# Shaping a minibinder against arsenate reductase

The target is an arsenate reductase from Sphingomonadales, a member of an enzyme family that converts arsenate to arsenite. The site covered by the binder is made of several loops and parts of the neighboring helices.

Target sequence: MKATIWHNPKCGTSRKTLAILEESGVDLTIIEYLKDGFNKEKLRQLIKEADMTPQSILRVRGTMAEELGLTKAGISEDAILDAMVQHPILVERPIVQTQKGVRLCRPQEKVHEIL

Starting sequence of the 93-residue minibinder: GEEEEEKIYKIVEEVFREVLEEQKKAGEPIKNPENADKFVEKLAKKLKKRGEEIKNIAKIVDDLLKIYLPGNPLMDEETRLNLAEDVEQDYRQ

Co-folded model of the target and the binder:
Amino acid sequence: MKATIWHNPKCGTSRKTLAILEESGVDLTIIEYLKDGFNKEKLRQLIKEADMTPQSILRVRGTMAEELGLTKAGISEDAILDAMVQHPILVERPIVQTQKGVRLCRPQEKVHEIL
Amino acid sequence: GEEEEEKIYKIVEEVFREVLEEQKKAGEPIKNPENADKFVEKLAKKLKKRGEEIKNIAKIVDDLLKIYLPGNPLMDEETRLNLAEDVEQDYRQ
């Protein structure tokens, strides 16, 4: 089974999710998204496959989300996605993709749903 | 209001200091990510055990990490913010 994790090594939840994946024996690809960023259409696809919205996966606490107006009622999904591409810190973590689906693994135990 | 917020802050601070002391006595000072993650788990568990609704945990814990662990090389801004969020996440599970 192949798995990709969009990983933040400074985040405990992300490290714990990575540890679960490593112990499961999957063929693992690790993306440090704060360094590599996101392609907009790939990010849109990941969010949709996770059954989420840009608003629901927006990282607000400790980011510039409020300063950029991204939490306002009526903000477009496209505006949030554009901001996430410009500022990857705005994307909640970690995201995991396997052949079984996509999950925001927060808490880390959600990764088991797609293993 | 302000009185309730100050009361909640003091509750979280009391538990925060208790867990720090317990971890120091156990030989697990917050000097590496493993011990920081243990701190998160213990703090969230003790806060849950109080049985009260505790709001703004991530904000309060972030502030307390700055106060009680000043100059800790593990505690750059991103790491501190992540730990605070992890406490609130674990508390709400």

On the target, the site takes in a stretch from Asn8 to Lys16, a loop bearing Arg59, Arg61 and Gly62, and the loop residues Arg93, Arg106 and Pro107. Every statement about binding here rests on computed assessments of predicted structures, not on measurement.

Each mutant is built from, and compared with, the parent sequence, meaning the best design at that point. Substitutions always belong to the binder, and target residues are marked as such.

## The center of helix 4 and the contacts from helix 3

Asn82Tyr changes a helix 4 residue that lies against target Lys10 and Cys11 and hydrogen bonds to the target's Lys10 backbone, Arg59 and Arg93. The predicted outcome is a loss of binding. Tyrosine rests against the same neighbors but gives up those hydrogen bonds, and it bonds to target Asn8 in place of binder Glu78. The ring probably disturbs a closely fitted polar network.

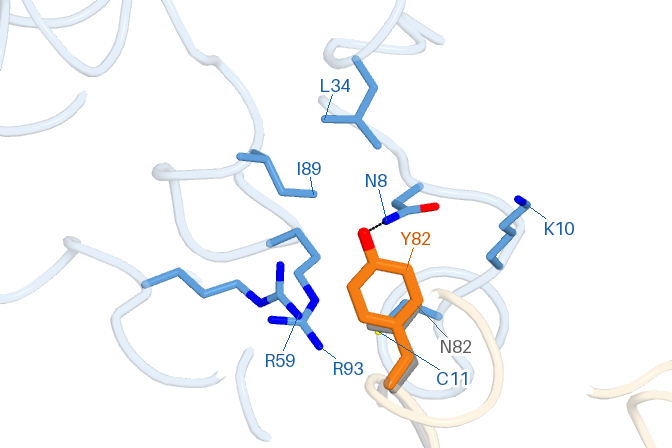
Asn82Tyr, with the old side chain in gray, the new one in orange and target residues, including Asn8, Lys10, Arg59 and Arg93, in blue. These views use one predicted model apiece and draw its polar contacts as dashes; the discussion ignores those that don't recur across predictions.

Ala58Asp+Asn82Gln+Asp86His alters the same asparagine along with Ala58, which touches target Arg61 from helix 3, and Asp86, which hydrogen bonds to target Gly12 and Thr13. The modelled complex appears far less stable than that of the parent sequence. No reliable binding arrangement emerges, and the blame cannot be assigned to any one substitution.

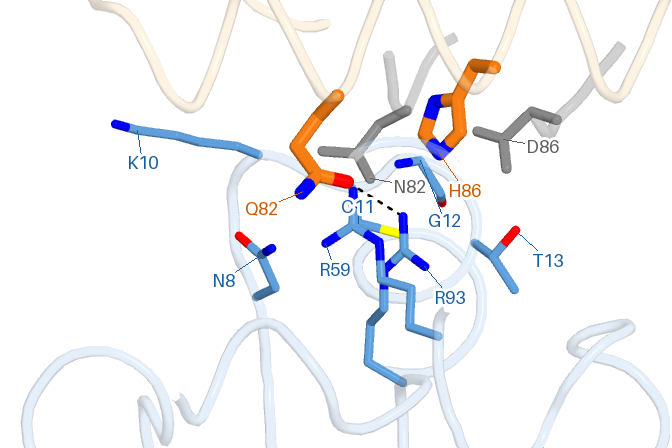
Asn82Gln and Asp86His near target Lys10, Cys11, Gly12 and Thr13.

Asp62Glu lengthens a helix 3 side chain that forms a salt bridge with target Arg61. Association is predicted to be favored over the parent sequence, and Glu62 is carried forward. The bridge persists, while the one between binder Glu78 and target Arg59 drops out. The longer reach may let the acid meet target Arg61 more comfortably, though the contacts alone do not explain the gain.

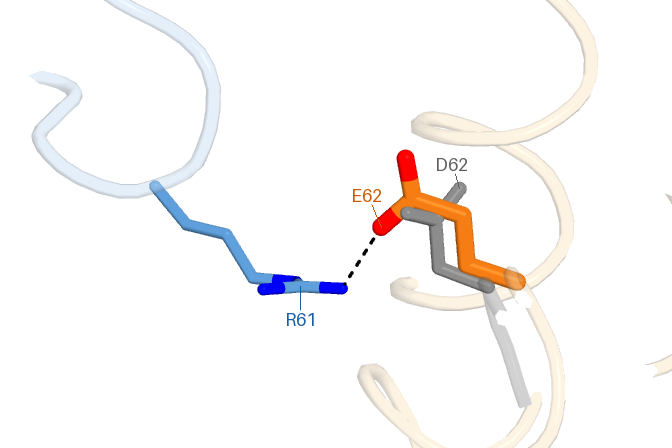
Asp62Glu beside target Arg61.

## Helix 2 and the approach to helix 4

Asp37Leu replaces a helix 2 acid that pairs with target Arg15 and leans on target Lys16. The computed result is a large loss of binding. Leucine only grazes the target, and binder Asn82 loses its bond to the target Lys10 backbone. Although binder Glu78 regains target Arg59, a hydrocarbon side chain seems a poor replacement for a charge beside these basic residues.

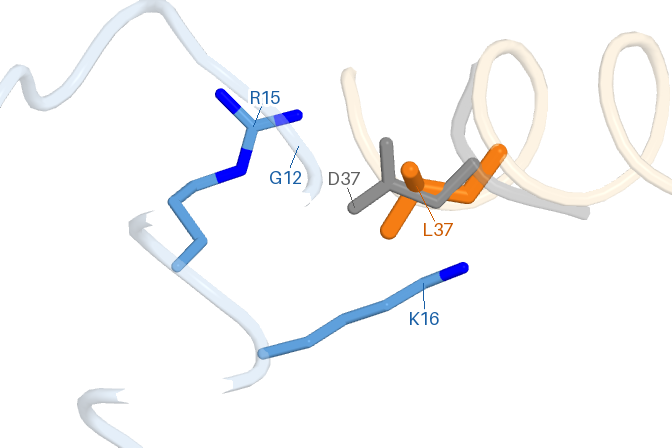
Asp37Leu with target Gly12, Arg15 and Lys16.

Glu41Tyr+Glu62Arg+Glu78Trp exchanges acids on three helices. Glu41 pairs with target Lys16, Glu62 pairs with target Arg61, and Glu78 contacts target Asn8 and Lys10. The predicted complex looks much less stable, with no dependable placement of the binder. Removing so much negative charge opposite a basic surface is a plausible cause, but the individual effects are not separated.

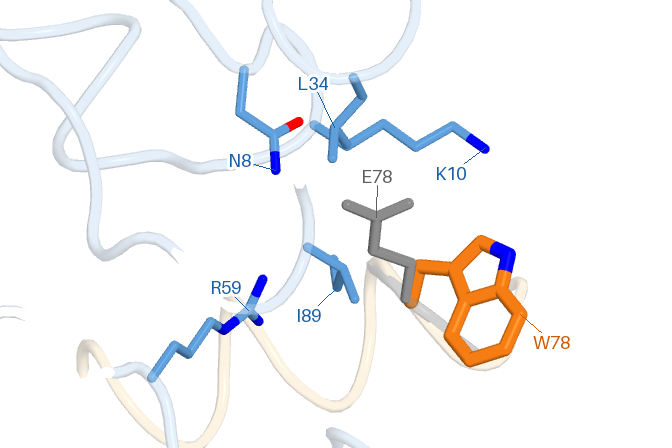
Glu78Trp laid onto the earlier design's pose, near target Asn8, Lys10 and Arg59.

Glu78Tyr changes just the helix 4 glutamate, which hydrogen bonds to target Asn8 and lies along target Lys10. Association is expected to be strongly disfavored relative to the parent sequence. Tyrosine loses the hydrogen bond and merely brushes the lysine, suggesting that an aromatic ring cannot stand in for a carboxylate here.

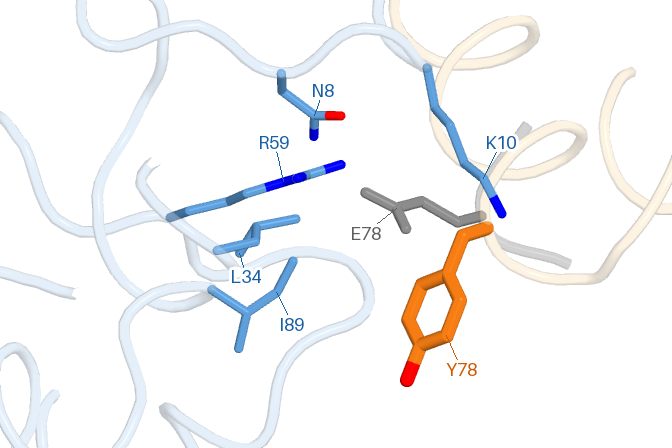
Glu78Tyr among target Asn8, Lys10, Leu34, Arg59 and Ile89.

Asp76Met acts on the loop before helix 4, where aspartate forms a salt bridge with target Lys10. The prediction is a steep drop in binding. Methionine finds no lasting partner on the target, and the return of the bridge from binder Glu78 to target Arg59 does not compensate. This loop probably contributes through charge pairing.

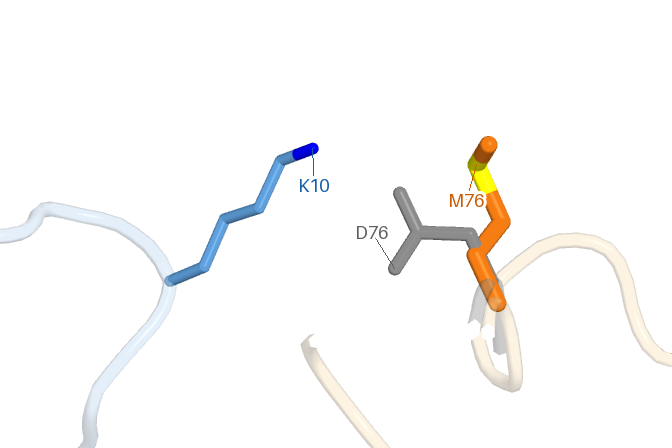
Asp76Met beside target Lys10.

## Along the face of helix 4

Glu85Trp replaces an acid that bridges to target Arg93 and Arg106. In the model, the complex appears far less stable than with the parent sequence. Tryptophan settles against target Arg61 instead, and binder Ala58, Asn82 and Asp86 all give up contacts. Lost charge and added bulk likely combine to unsettle the surrounding interface.

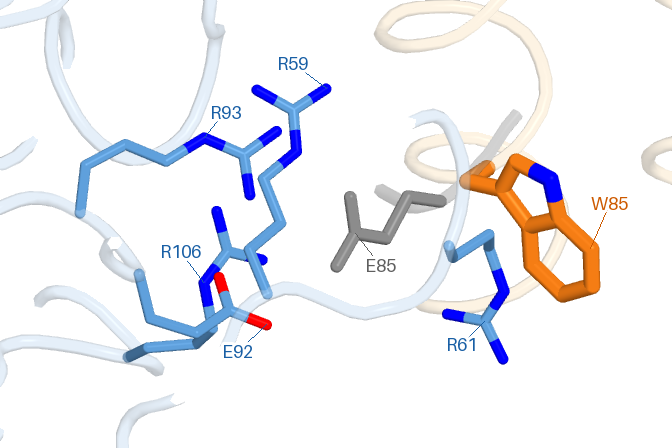
Glu85Trp with target Arg59, Arg61, Arg93 and Arg106.

Lys59Met+Asp86Glu+Gln89Arg involves Lys59, at the fringe of target Arg61, and two helix 4 residues. Asp86 engages target Gly12, Thr13 and Arg106, while Gln89 meets target Thr13, Arg106 and Pro107. Computed association is heavily disfavored. Met59 stays peripheral, Glu86 holds target Gly12 but loses the other partners, and Arg89 keeps a bond to target Thr13 while bringing positive charge close to target Arg106. Either helix 4 change could account for the loss.

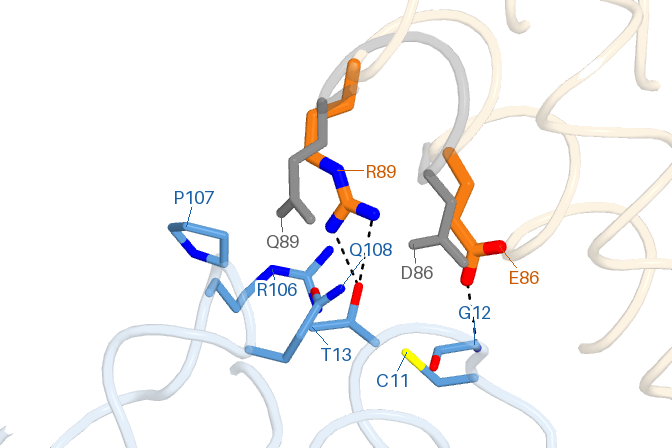
Gln89Arg and Asp86Glu near target Gly12, Thr13, Arg106 and Pro107.

Asn82Ser shortens the side chain nestled among target Lys10, Cys11, Arg59 and Arg93. The predicted outcome is a gain in binding, so Ser82 joins Glu62 in the parent sequence. Serine retains only the packing against target Cys11 and the hydrogen bond to target Arg93, but binder Asp76 now presses against target Lys10 and binder Glu78 recovers target Arg59. Set beside the tyrosine mutant, this suggests that a small polar residue leaves its neighbors room to engage.

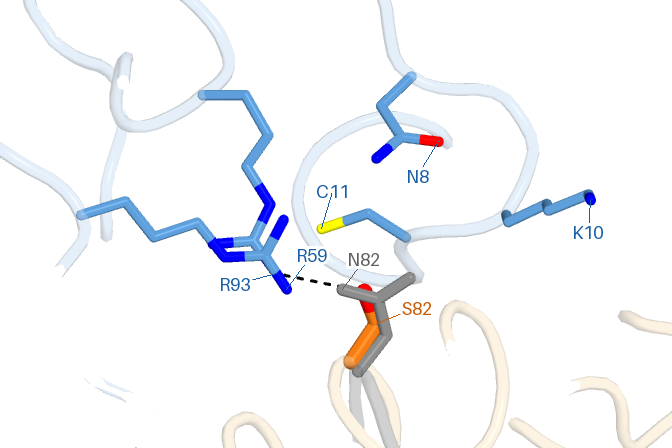
Asn82Ser among target Lys10, Cys11, Arg59 and Arg93.

Leu83Glu puts an acid where leucine only skims target Arg15. The modelled complex appears about as stable as before, and the substitution is not kept. Glutamate does form a salt bridge with that arginine, and binder Asp86 gains a bond to the target Thr13 backbone. The cost of stripping water from the new charge may cancel the benefit.

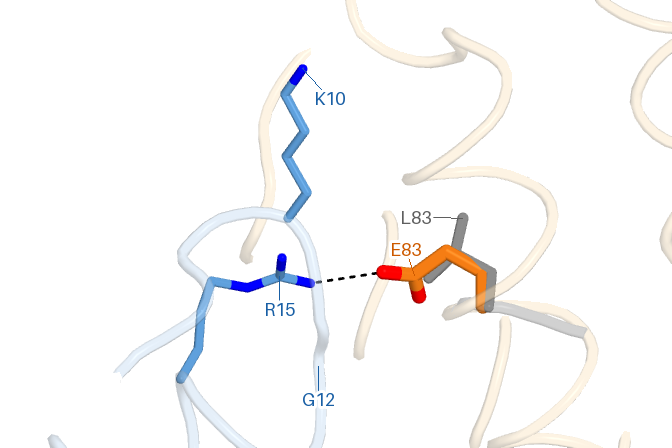
Leu83Glu with target Lys10, Gly12 and Arg15.

## Around target Arg61

Ala58Arg enlarges a residue that sits against target Arg61 and hydrogen bonds to it through the binder backbone. Association is predicted to be sharply disfavored. The arginines now lie close together, and salt bridges vanish between binder Glu62 and target Arg61 and between binder Asp86 and target Arg106. Repulsion between like charges is the likely cause.

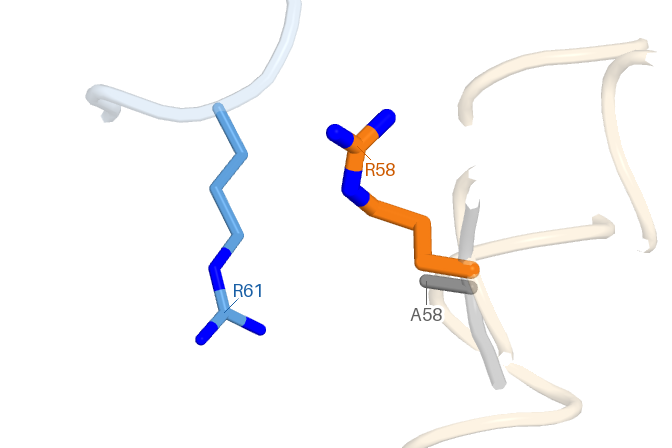
Ala58Arg beside target Arg61.

Glu85Tyr revisits a glutamate that, in the current parent sequence, pairs with target Arg59, Arg93 and Arg106 while lying near target Glu92. The computed outcome is a large loss of binding. The binder's position is too uncertain to read contacts from, but as with tryptophan, a bulky neutral ring seems unsuited to this arginine cluster.

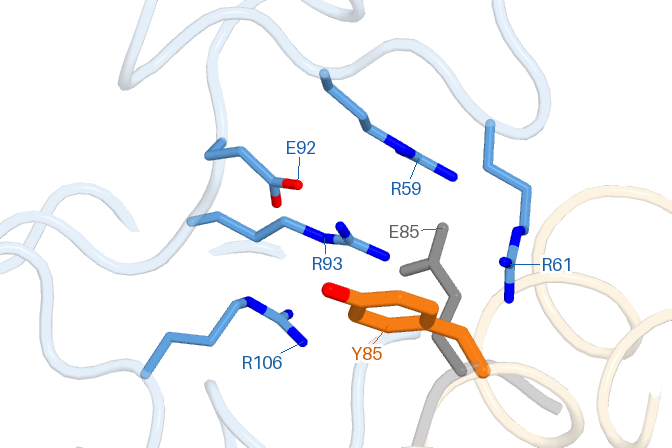
Glu85Tyr with target Arg59, Glu92, Arg93 and Arg106.

Ala58Asp, now on its own, places an acid where alanine contacts target Arg61. The predicted complex is about as stable as that of the parent sequence, which keeps Ala58. Aspartate bridges to the arginine and binder Glu78 reaches target Arg93, but binder Asp86 loses target Arg106, so the effects may balance. This hints that the earlier triple mutant containing Asp58 suffered from its helix 4 changes, although the parent sequence has since changed.

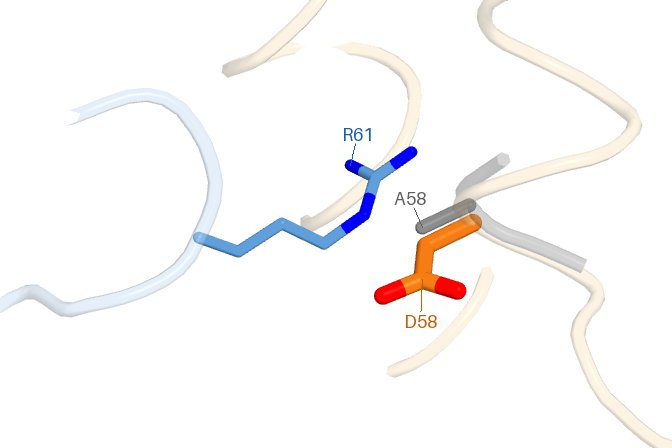
Ala58Asp beside target Arg61.

Lys59Glu reverses the charge of a residue that scarcely reaches target Arg61. Expected association is on par with the parent sequence, and Lys59 stays. Glutamate makes equally little contact, so the position is probably too peripheral for its charge to matter much.

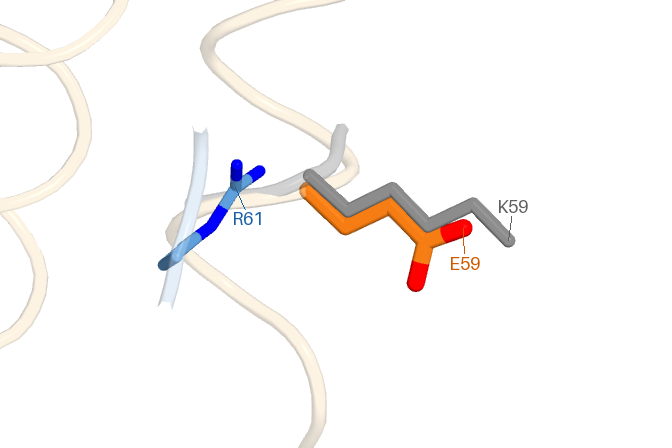
Lys59Glu near target Arg61.

Glu85Asp shortens the acid lying among target Arg59, Arg93, Arg106 and Glu92. The prediction is a gain in binding, and Asp85 enters the parent sequence. Aspartate pairs with target Arg61 and Arg93 and no longer sits close to target Glu92, while the backbone hydrogen bond to target Arg61 passes from binder Ala58 to binder Leu81. The shorter side chain plausibly preserves attraction to the arginines while easing repulsion from the target's acid.

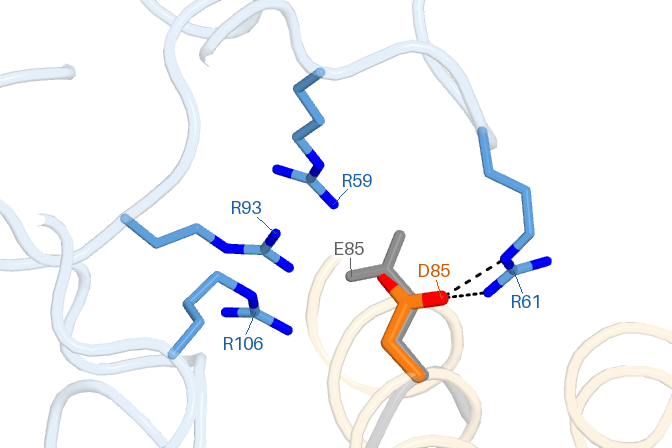
Glu85Asp among target Arg59, Arg61, Arg93 and Arg106.

## Helix 4 and its flanks

Ala58Val+Ser82Asp+Asp86Asn changes the alanine against target Arg61, the serine at target Cys11 and Arg93, and the aspartate bonded to target Gly12 and Thr13. The modelled complex appears much less stable than that of the parent sequence, and no trustworthy geometry results. Moving the negative charge from position 86 to 82 may disrupt the hydrogen bonding, though the branched valine could also contribute.

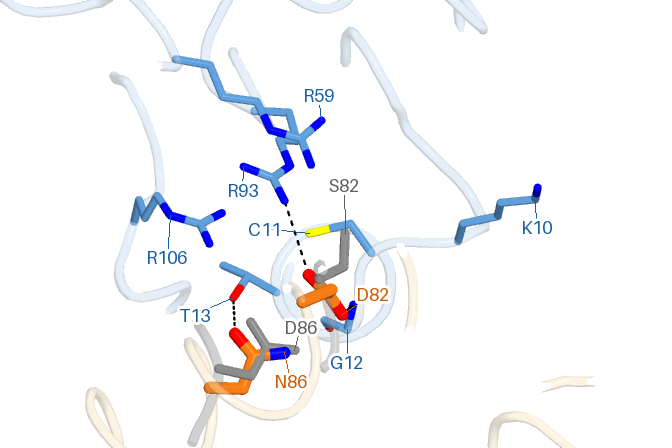
Ser82Asp and Asp86Asn near target Cys11, Gly12, Thr13 and Arg93.

Ser82Phe+Ala84Arg+Asp85His replaces that serine, an alanine just within reach of target Arg61, and the acid paired with target Arg61 and Arg93. Association is computed to be strongly disfavored, and the new contacts cannot be placed with confidence. Bulk at 82 and loss of the acid at 85 both echo earlier single mutants, and an added arginine may be repelled, but none is isolated here.

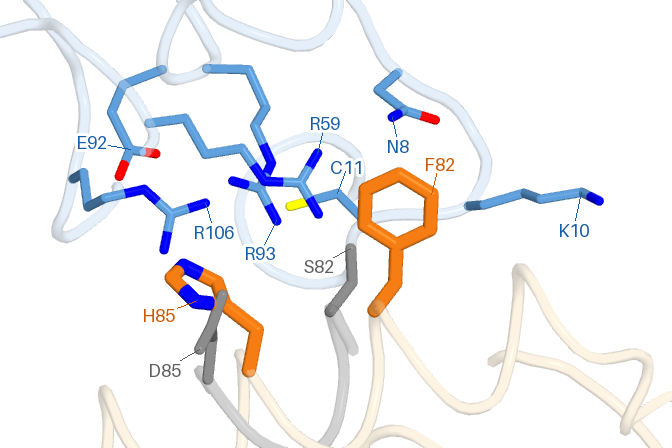
Ser82Phe and Asp85His with target Cys11, Arg59, Arg93 and Arg106.

Asn32Thr+Leu83Met+Ala84Gly alters a loop residue with no persistent target contact and two helix 4 residues that lightly touch target Arg15 and Arg61, respectively. The predicted outcome is a gain in binding, and all three substitutions are kept. Thr32 and Met83 have no stable target partner, and Gly84 remains marginal to target Arg61. The contacts do not explain the improvement, and no single substitution can be credited.

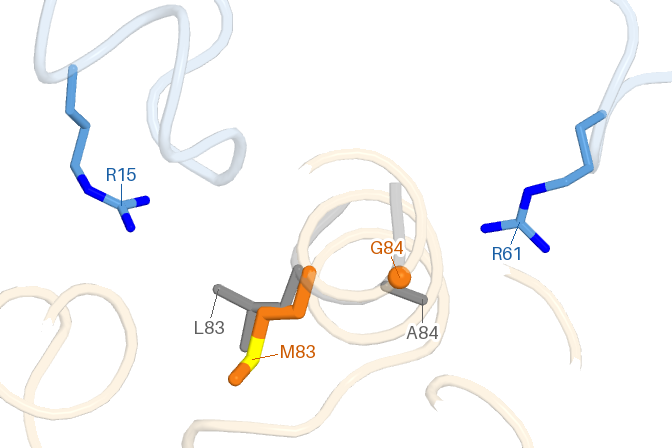
Ala84Gly and Leu83Met with target Arg15 and Arg61.

## The interface as a whole

The best design carries Asn32Thr+Asp62Glu+Asn82Ser+Leu83Met+Ala84Gly+Glu85Asp. It is predicted to bind far better than the starting sequence, and its interface is modelled with confidence.

Final sequence: GEEEEEKIYKIVEEVFREVLEEQKKAGEPIKTPENADKFVEKLAKKLKKRGEEIKNIAKIVEDLLKIYLPGNPLMDEETRLSMGDDVEQDYRQ

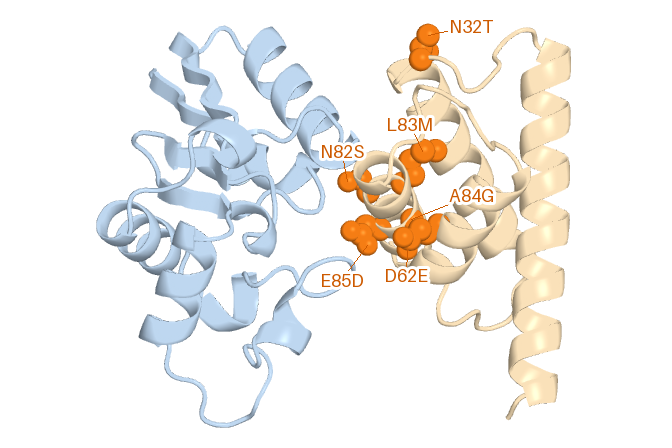
The whole final complex, with the target in pale blue, the binder in pale orange and side chains that differ from the start as orange spheres.

The predictions favor a binder that meets this basic site with well-placed acids. Asp37 pairs with target Arg15, Asp76 with target Lys10, Glu78 with target Arg59, and Asp85 with target Arg61 and Arg93. Every hydrophobic or aromatic single replacement tried at these positions greatly weakens predicted binding. Length matters as well as charge, with glutamate preferred at 62 and aspartate at 85.

Between the acids, the models favor a small polar serine at 82, against target Cys11 and Arg93. Asp86 and Gln89 hold the region around target Thr13, and Glu41 pairs with target Lys16. These look worth retaining, although they were changed only in combination.

The changes to avoid, by these predictions, are aromatic rings at 78, 82 and 85 and a positive charge at 58, directly against target Arg61. Extra acids at 58, 59 or 83 bring no clear computed benefit even when a new salt bridge forms, so the fit of the existing charge pairs appears to matter more than additional negative charge.